# A helical minibinder against an EF1B exchange domain

A tryptophan sits in a loop of our target, followed directly by a run of acidic residues. The target is a bilaterian protein containing the guanine nucleotide exchange domain of translation elongation factor EF1B beta/delta. All structures and outcomes here are computed, not measured, and real binding may differ.

The target sequence: RATLMTRLPSAKSRYVLPATPPATPNDASDEEDIDLFGSDDEAESAEVARIKEKRLAEYAAKKSKKPALIAKSSILLDVKPWDDETDMSKLEECVRSVSMDGLLWGQSKLVPVGYGIKKLQIGCVVEDDKVGTDMLEEAITAFEEYVQSVDVAAFNKI

The starting binder, 85 residues long: SRREIRELKRMIRELKRFIRFFKRNIKKAERRLRELLAAGADDEETKKKMARYERRIKRFQRMIKIIERDLDEVKRLLARAKANQ

Modelled complex:
């Protein structure tokens, strides 16, 4: 009787994607963190110039290319094993071995779902025109000894 | 109480979800056994795969029985909670 309540845990674990949350690190605007203004040192020129050039390149790449040229998405996958005896470390190793152009794996966690079953929640970033969810699902479910199914838990355009 | 009733109903939904999960596992394992049989391979790796799927099916059937007993118990608790309302 008490075993019923232990077999059905209230899992409160939250999956956190590996990318830092885009919590507005306040670098998207044209605000510059350079305190070059009012500096009294003339010898600063070479080092400061390199910093300015790096920032300008980062800014230009951010503004002119990414949203228009390379569409990317953040995907969270739920990878489900067959049973509680499935080696989840080997299952994750199999999933991470999937490699294709435009795919970057992120952080993962094991989420208990009850009756000894855990699912692997794993995040990734994909280039939309190179990697689709059907390709990921097909490649992951090919590991028939470990993977019973894959579901897309979340999908967000970046 | 109403809170107890909501919790019991949530548990029923979750138990039914697990029954569906294991039933789908059985269907998939049976399909893969049929595919292995149809391929006609008689090597040791194929025999090992078939035995693994057969053992999994028996385990899934046992899990479904356990979950069905848990589901029956929660349904009885729900009926009591409603009667005490």
């Amino acid at each position: 009787r008490a075993t019923l309540m232990t077999r059905l845990p209230s899992a409160k674990s939250r999956y956190v994607l590996p990318a830092t949350p885009p919590a507005t690190p306040n670098d998207a605007s044209d605000e510059e963190d350079i305190d070059l203004f009012g500096s009294d040192d003339e010898a600063e020129s070479a080092e400061v110039a390199r910093i300015k050039e790096k920032r300008l390149a980062e800014y230009a790449a951010k503004k002119s290319k990414k949203p228009a040229l390379i569409a990317k998405s953040s995907i969270l996958l739920d990878v489900k094993p067959w049973d509680d005896e499935t080696d989840m470390s080997k299952l994750e190793e199999c999933v991470r071995s999937v490699s294709m152009d435009g795919l970057l794996w992120g952080q993962s966690k094991l989420v208990p779902v009850g009756y000894g079953i855990k699912k692997l929640q794993i995040g990734c970033v994909v280039e939309d025109d190179k990697v689709g969810t059907d390709m990921l699902e097909e490649a992951i479910t090919a590991f028939e000894e470990y993977v019973q199914s894959v579901d897309v838990a979340a999908f967000n355009k970046i | 109480s109403r809170r107890e009733i909501r919790e019991l109903k949530r548990m029923i939904r979750e138990l039914k979800r697990f029954i569906r999960f294991f039933k789908r596992n059985i269907k998939k394992a049976e399909r893969r056994l049929r595919e292995l049989l149809a391929a006609g391979a008689d090597d040791e790796e194929t025999k090992k795969k078939m035995a693994r799927y057969e053992r999994r099916i028996k385990r899934f059937q046992r899990m479904i029985k356990i979950i069905e007993r848990d589901l029956d118990e929660v349904k009885r608790l729900l009926a009591r909670a409603k009667a005490n309302q």

The binder presents two helices to that tryptophan, Trp82, and to a second patch around the target's Tyr115. Each step changes the best design so far, which we call the reference, and is judged against it.

## Around Tyr115 and Trp82

The binder's Met63 rests against the target's Tyr115, so what does an aromatic ring do there, in M63F? It is predicted to be tolerated, with no real gain. Phe63 keeps Tyr115 and reaches Asp84, while the binder's Arg52 stops packing against Glu145. The reference stays.

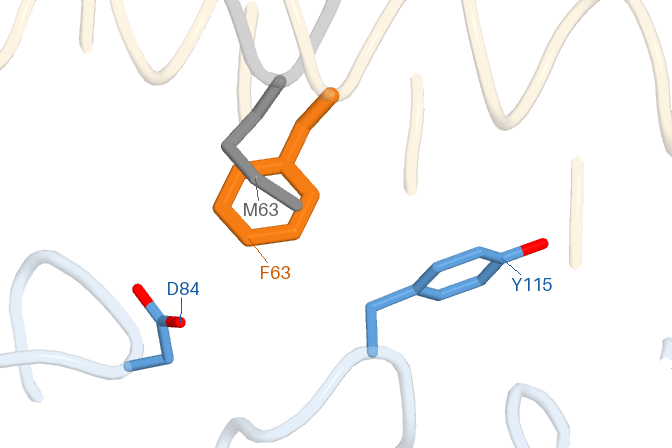
M63F beside the target's Asp84 and Tyr115, with the old side chain gray, the new one orange and target residues blue. The close-ups each come from a single predicted structure, whose polar contacts are dashed; the discussion ignores those that don't recur across predictions.

The binder's Ala29 grazes Trp82, and its Tyr53 packs against it. What if both grow, through A29L and Y53W? The pair is predicted to stabilize the complex, and becomes the reference. Leu29 now meets Trp82, while Trp53 only brushes Glu144 and Glu145. The binder's Arg32 and Arg56 gain salt bridges to Glu144 and Asp83, which may help, but we cannot credit either change alone.

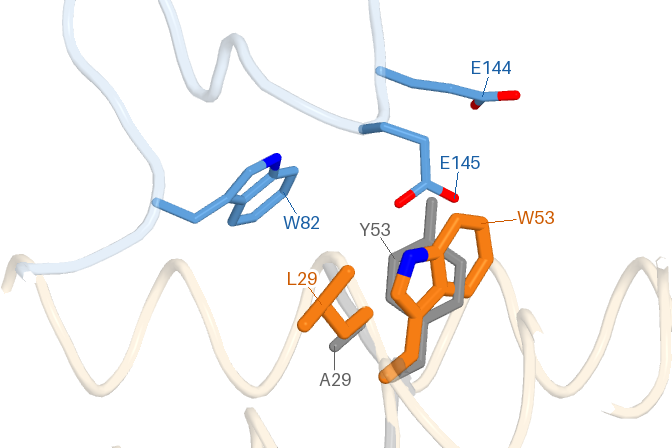
Y53W and A29L near the target's Trp82, Glu144 and Glu145, with the old binder laid onto the new pose.

## The flanks of both helices

The binder's Asp70 touches the target's Leu4, forms a salt bridge with Arg7 and hydrogen-bonds to Tyr115, whereas its Arg10 has no lasting partner. How do R10Q and D70L fare? The variant is a far poorer predicted binder, with no reliable placement on the target. Leucine can make neither polar bond, a plausible cause, though R10Q may contribute.

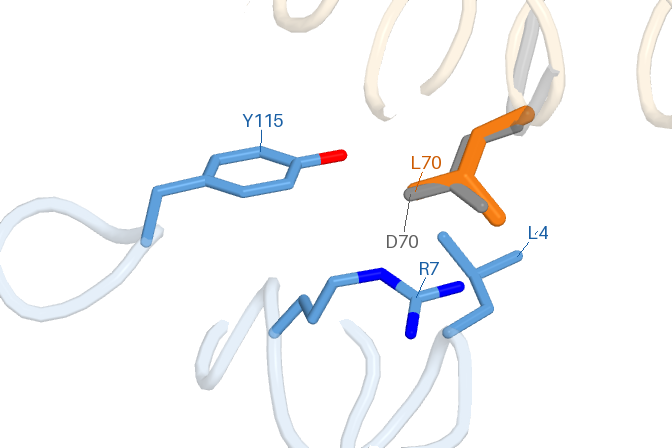
D70L, laid onto the earlier pose, with the target's Leu4, Arg7 and Tyr115.

On the first helix, Met11 touches the target's Leu4, and Asn25 lies against Trp82 and Gln148, hydrogen-bonding to the latter. What follows from M11Q with N25D? Binding is predicted to be much weaker. The binder shifts, Gln11 meets Leu8, and Asp25 holds nothing steadily. Aspartate lacks the amide's hydrogen-bond donor and brings negative charge to an acidic region, which may explain the loss.

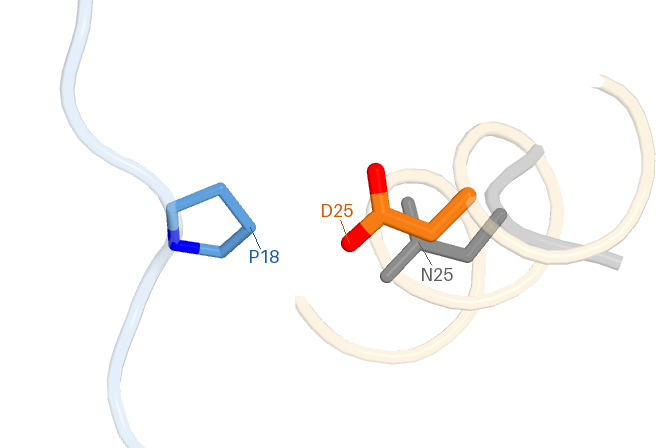
N25D with the target's Pro18, the old binder laid onto the new pose.

The binder's Phe18 nestles among the target's Leu8, Val113, Gly114 and Tyr115. Can it carry a charge, as in F18E? This single change is predicted to be severely damaging, and leaves the binder's position uncertain. A carboxylate probably pays heavily for shedding water on this largely nonpolar surface.

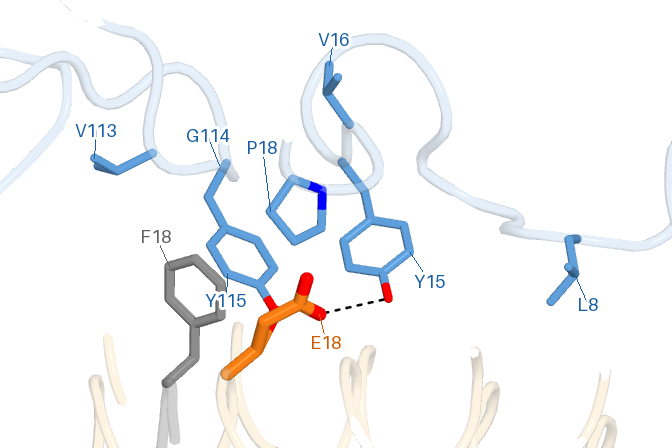
F18E amid target residues including Leu8, Val113, Gly114 and Tyr115.

The binder's Arg10 makes no steady contact, and its Trp53 only skims Glu144 and Glu145. What should we expect of R10Y with W53R? The design is predicted to bind far worse. No dependable pose emerges, and the sparse original contacts do not explain why.

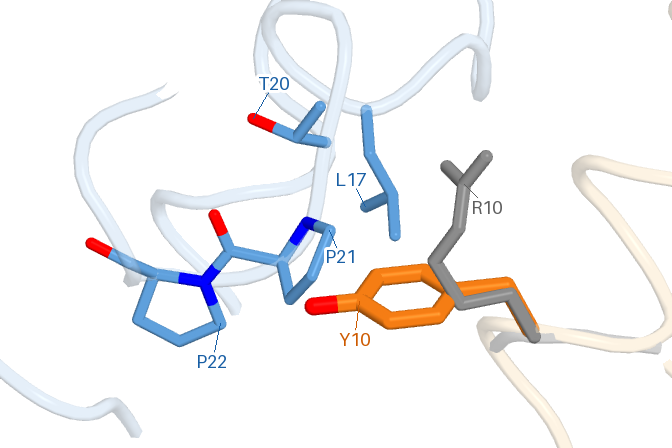
R10Y, laid onto the earlier pose, near the target's Leu17, Thr20, Pro21 and Pro22.

The binder's Arg59 forms salt bridges with the target's Asp84 and Glu85. What happens when R59A joins R10L, at that unengaged arginine? Together they are predicted to destabilize the complex. The binder moves, Leu10 grazes the target's Leu17, and Ala59 loses touch with the acidic loop. The missing polar bonds are a likely factor, though not an isolated one.

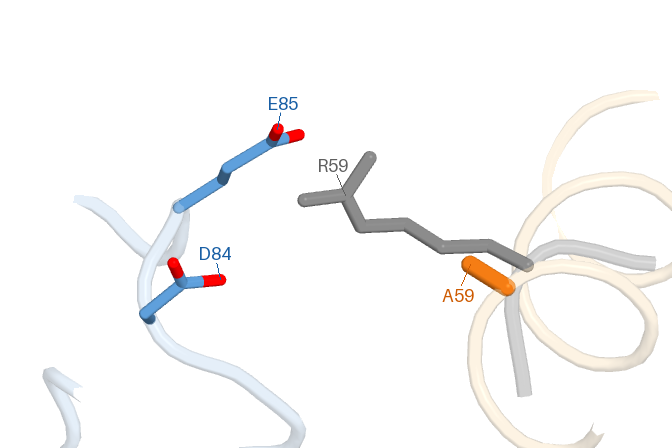
R59A opposite the target's Asp84 and Glu85.

Does the charge matter at the binder's Glu7, which scarcely reaches the target's Tyr15? E7Q removes it, and is predicted to bind about as well as the reference, which we keep. The pose shifts and Gln7 brushes the target's Arg14, suggesting that this peripheral position contributes little.

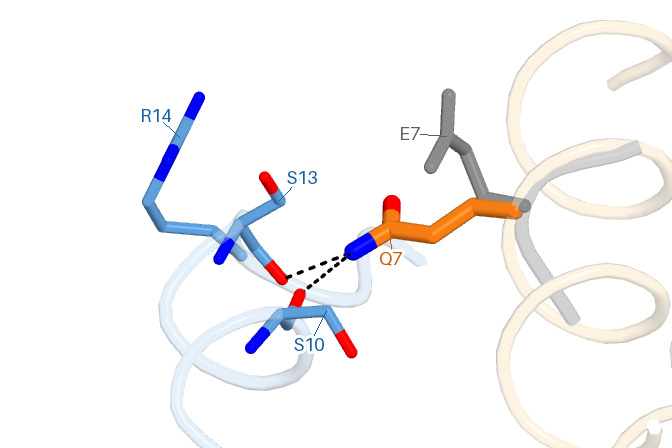
E7Q near the target's Ser10, Ser13 and Arg14, with the old binder laid onto the new pose.

The binder's Leu15 packs against Leu8 and Tyr115, while its Lys28 lies on Trp82 and hydrogen-bonds to the Gln148 backbone. What do L15N and K28D bring? The result is a poorer predicted binder. In a shifted pose, Asn15 hydrogen-bonds to Tyr115, Asp28 hardly reaches Trp82, and the binder's Glu14 and Phe18 leave Leu8. One new bond apparently cannot repay the lost packing.

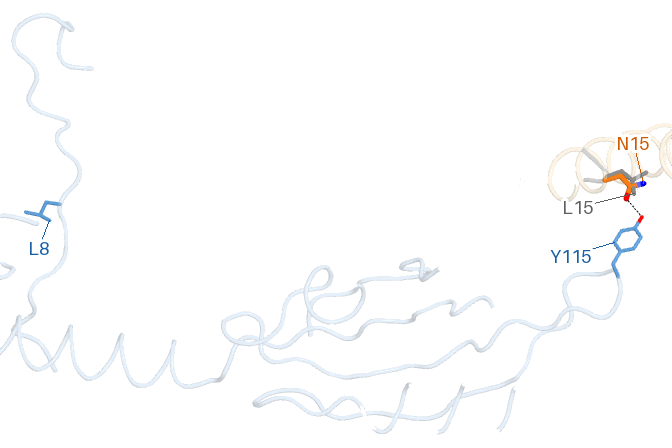
L15N beside the target's Leu8 and Tyr115.

## The second helix and its partners

Recall that the binder's Arg59 pairs with Asp84 and Glu85, and its Asp70 with Arg7 and Tyr115. What about R59I with D70E? The complex is predicted to be strongly destabilized, with no trustworthy pose. Isoleucine offers the acidic loop no polar partner, and glutamate may be too long for aspartate's bonds; either could be responsible.

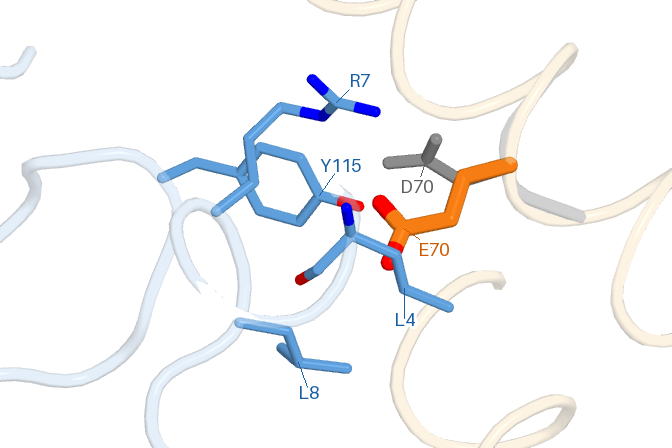
D70E, laid onto the earlier pose, with the target's Leu4, Arg7, Leu8 and Tyr115.

The binder's Arg56 lies on Trp82, pairs with Asp83 and hydrogen-bonds to the Glu145 backbone. What does reversing its charge, R56E, do? The variant is predicted to bind much more weakly, and cannot be placed with confidence. Repulsion from the surrounding target acids is the natural inference.

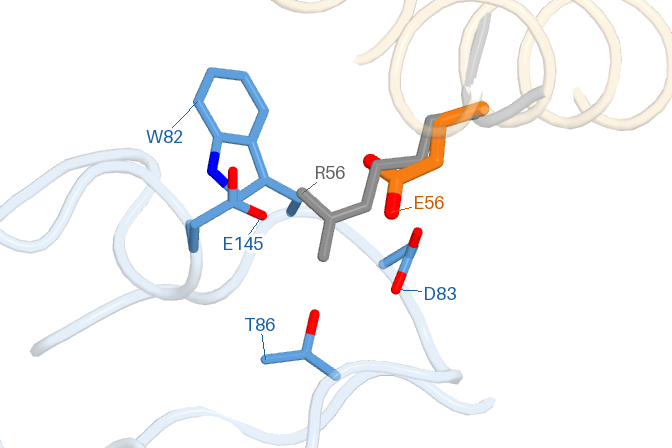
R56E, laid onto the earlier pose, among the target's Trp82, Asp83, Thr86 and Glu145.

Can an amide stand in for the binder's Asp70 beside Leu4, Arg7 and Tyr115? D70N, made alone, is predicted to be highly damaging. Asn70 keeps no stable contact, the binder slides, and its Leu15 leaves Tyr115. Since the shape hardly changes, the negative charge appears to anchor this end.

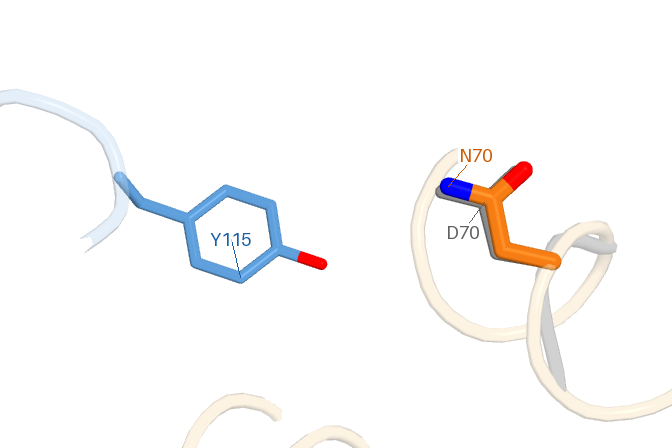
D70N with the target's Tyr115, the old binder laid onto the new pose.

The binder's Trp53 lightly touches Glu144 and Glu145, and its Ile67 leans on Tyr115. What if both shrink, through W53H and I67V? The pair is predicted to be tolerated, and the reference stands. Despite a shifted pose, Val67 still reaches Tyr115, while His53 has no steady partner. Neither position seems to need its full bulk.

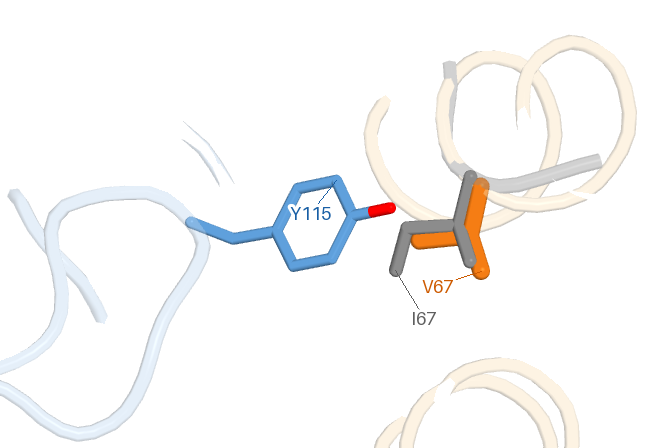
I67V against the target's Tyr115, with the old binder laid onto the new pose.

## The Trp82 loop and the neighboring strand

The binder's Leu29 packs against Trp82, so what happens when L29G removes its side chain? The design is predicted to bind far more tightly, and becomes the reference. Gly29 makes no lasting contact, and the binder's Arg56 even loses its bridge to Asp83. The contacts do not explain this gain, and glycine usually disfavors helices; perhaps the extra room lets Trp82 settle better.

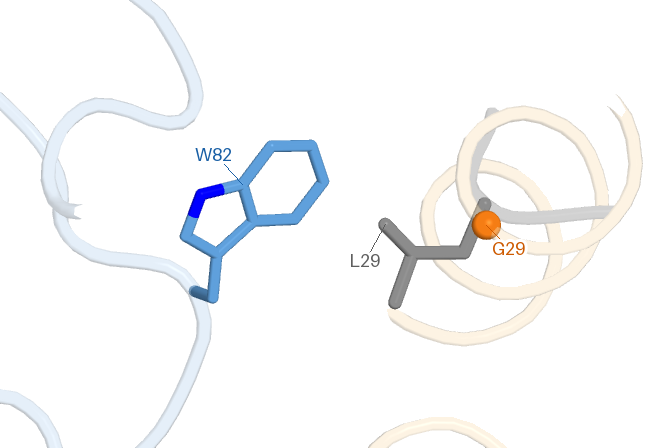
L29G next to the target's Trp82.

The binder's Asn25 hydrogen-bonds to Gln148 and the Trp82 backbone, and its Arg59 still pairs with Asp84 and Glu85. How does the design take N25E with R59N? It is predicted to bind much worse, and no convincing pose remains. As with Asp25, an acid replaces a hydrogen-bond donor, but the loss of arginine may matter too.

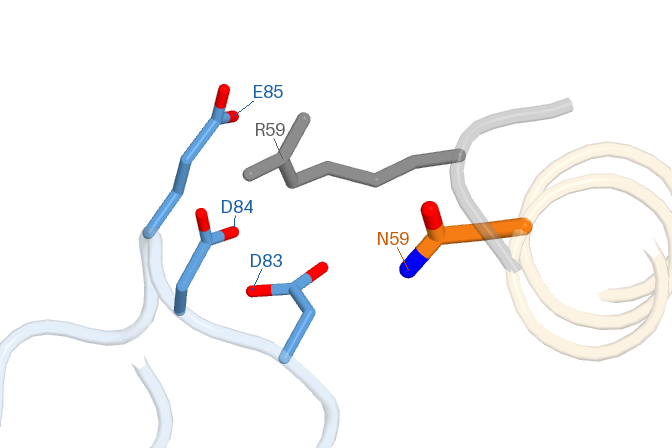
R59N facing the target's Asp83, Asp84 and Glu85.

Beside that same Arg59 and its salt bridges, the binder's Phe60 packs against Trp82 and Asp83. What comes of R59H with F60W? The combination is predicted to be advantageous, and is carried forward as the reference. His59 lies against Asp83 and Glu85 and hydrogen-bonds to Asp84. Trp60 keeps the old packing and adds a hydrogen bond to Asp83. Rings that both pack and donate hydrogen bonds seem to suit this loop, though their shares cannot be separated.

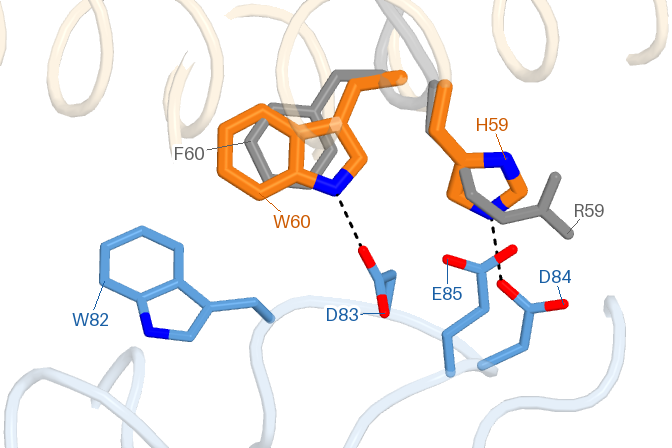
R59H and F60W along the target's Trp82, Asp83, Asp84 and Glu85.

The binder's Phe18 now touches Leu8, Gly114, Tyr115 and Ile117, while its Arg56 is bonded to Glu145. Where do F18H and R56K leave us? Predicted binding is essentially unchanged, so the reference stays. His18 packs against Tyr115 and hydrogen-bonds to the Val113 backbone, while Lys56 only grazes Glu145. Unlike the glutamates tried earlier, these residues preserve a ring and a positive charge, which may be enough.

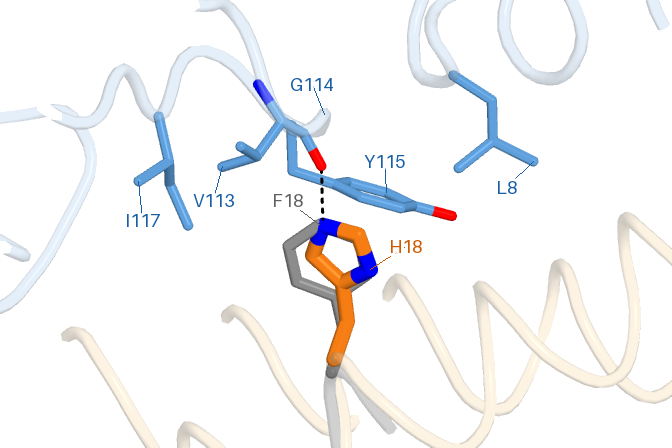
F18H with the target's Leu8, Val113, Gly114, Tyr115 and Ile117.

## The whole interface

The best design carries A29G, Y53W, R59H and F60W. It is a far better predicted binder than the starting design, with a confidently modelled interface.

Its sequence: SRREIRELKRMIRELKRFIRFFKRNIKKGERRLRELLAAGADDEETKKKMARWERRIKHWQRMIKIIERDLDEVKRLLARAKANQ

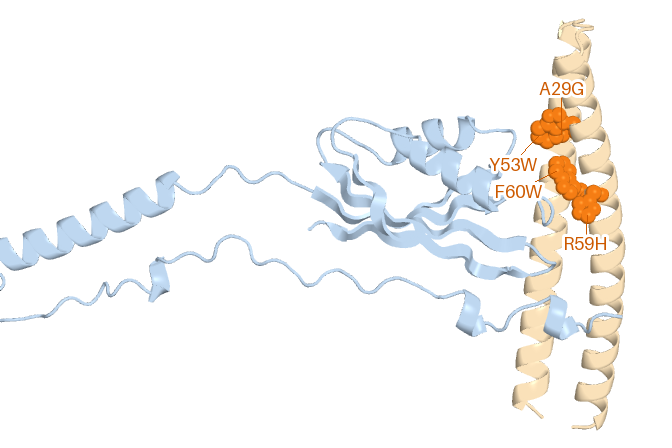
The final complex, with the target pale blue, the binder pale orange and side chains that differ from the start as orange spheres.

So what does this target want? Around its Tyr115 and Leu8, the predictions favor a ring at binder position 18, nonpolar side chains at 15 and 67, and aspartate at 70 to meet Arg7. Around Trp82, they favor asparagine at 25, glycine over leucine at 29, and a positive charge at 56. Along the acidic loop, they favor histidine at 59 together with tryptophan at 60.

The predictions argue most clearly against glutamate at 18 or 56, and against neutralizing Asp70. On the weaker evidence of paired changes, they also disfavor acids at 25 and 28, and alanine, isoleucine or asparagine at 59.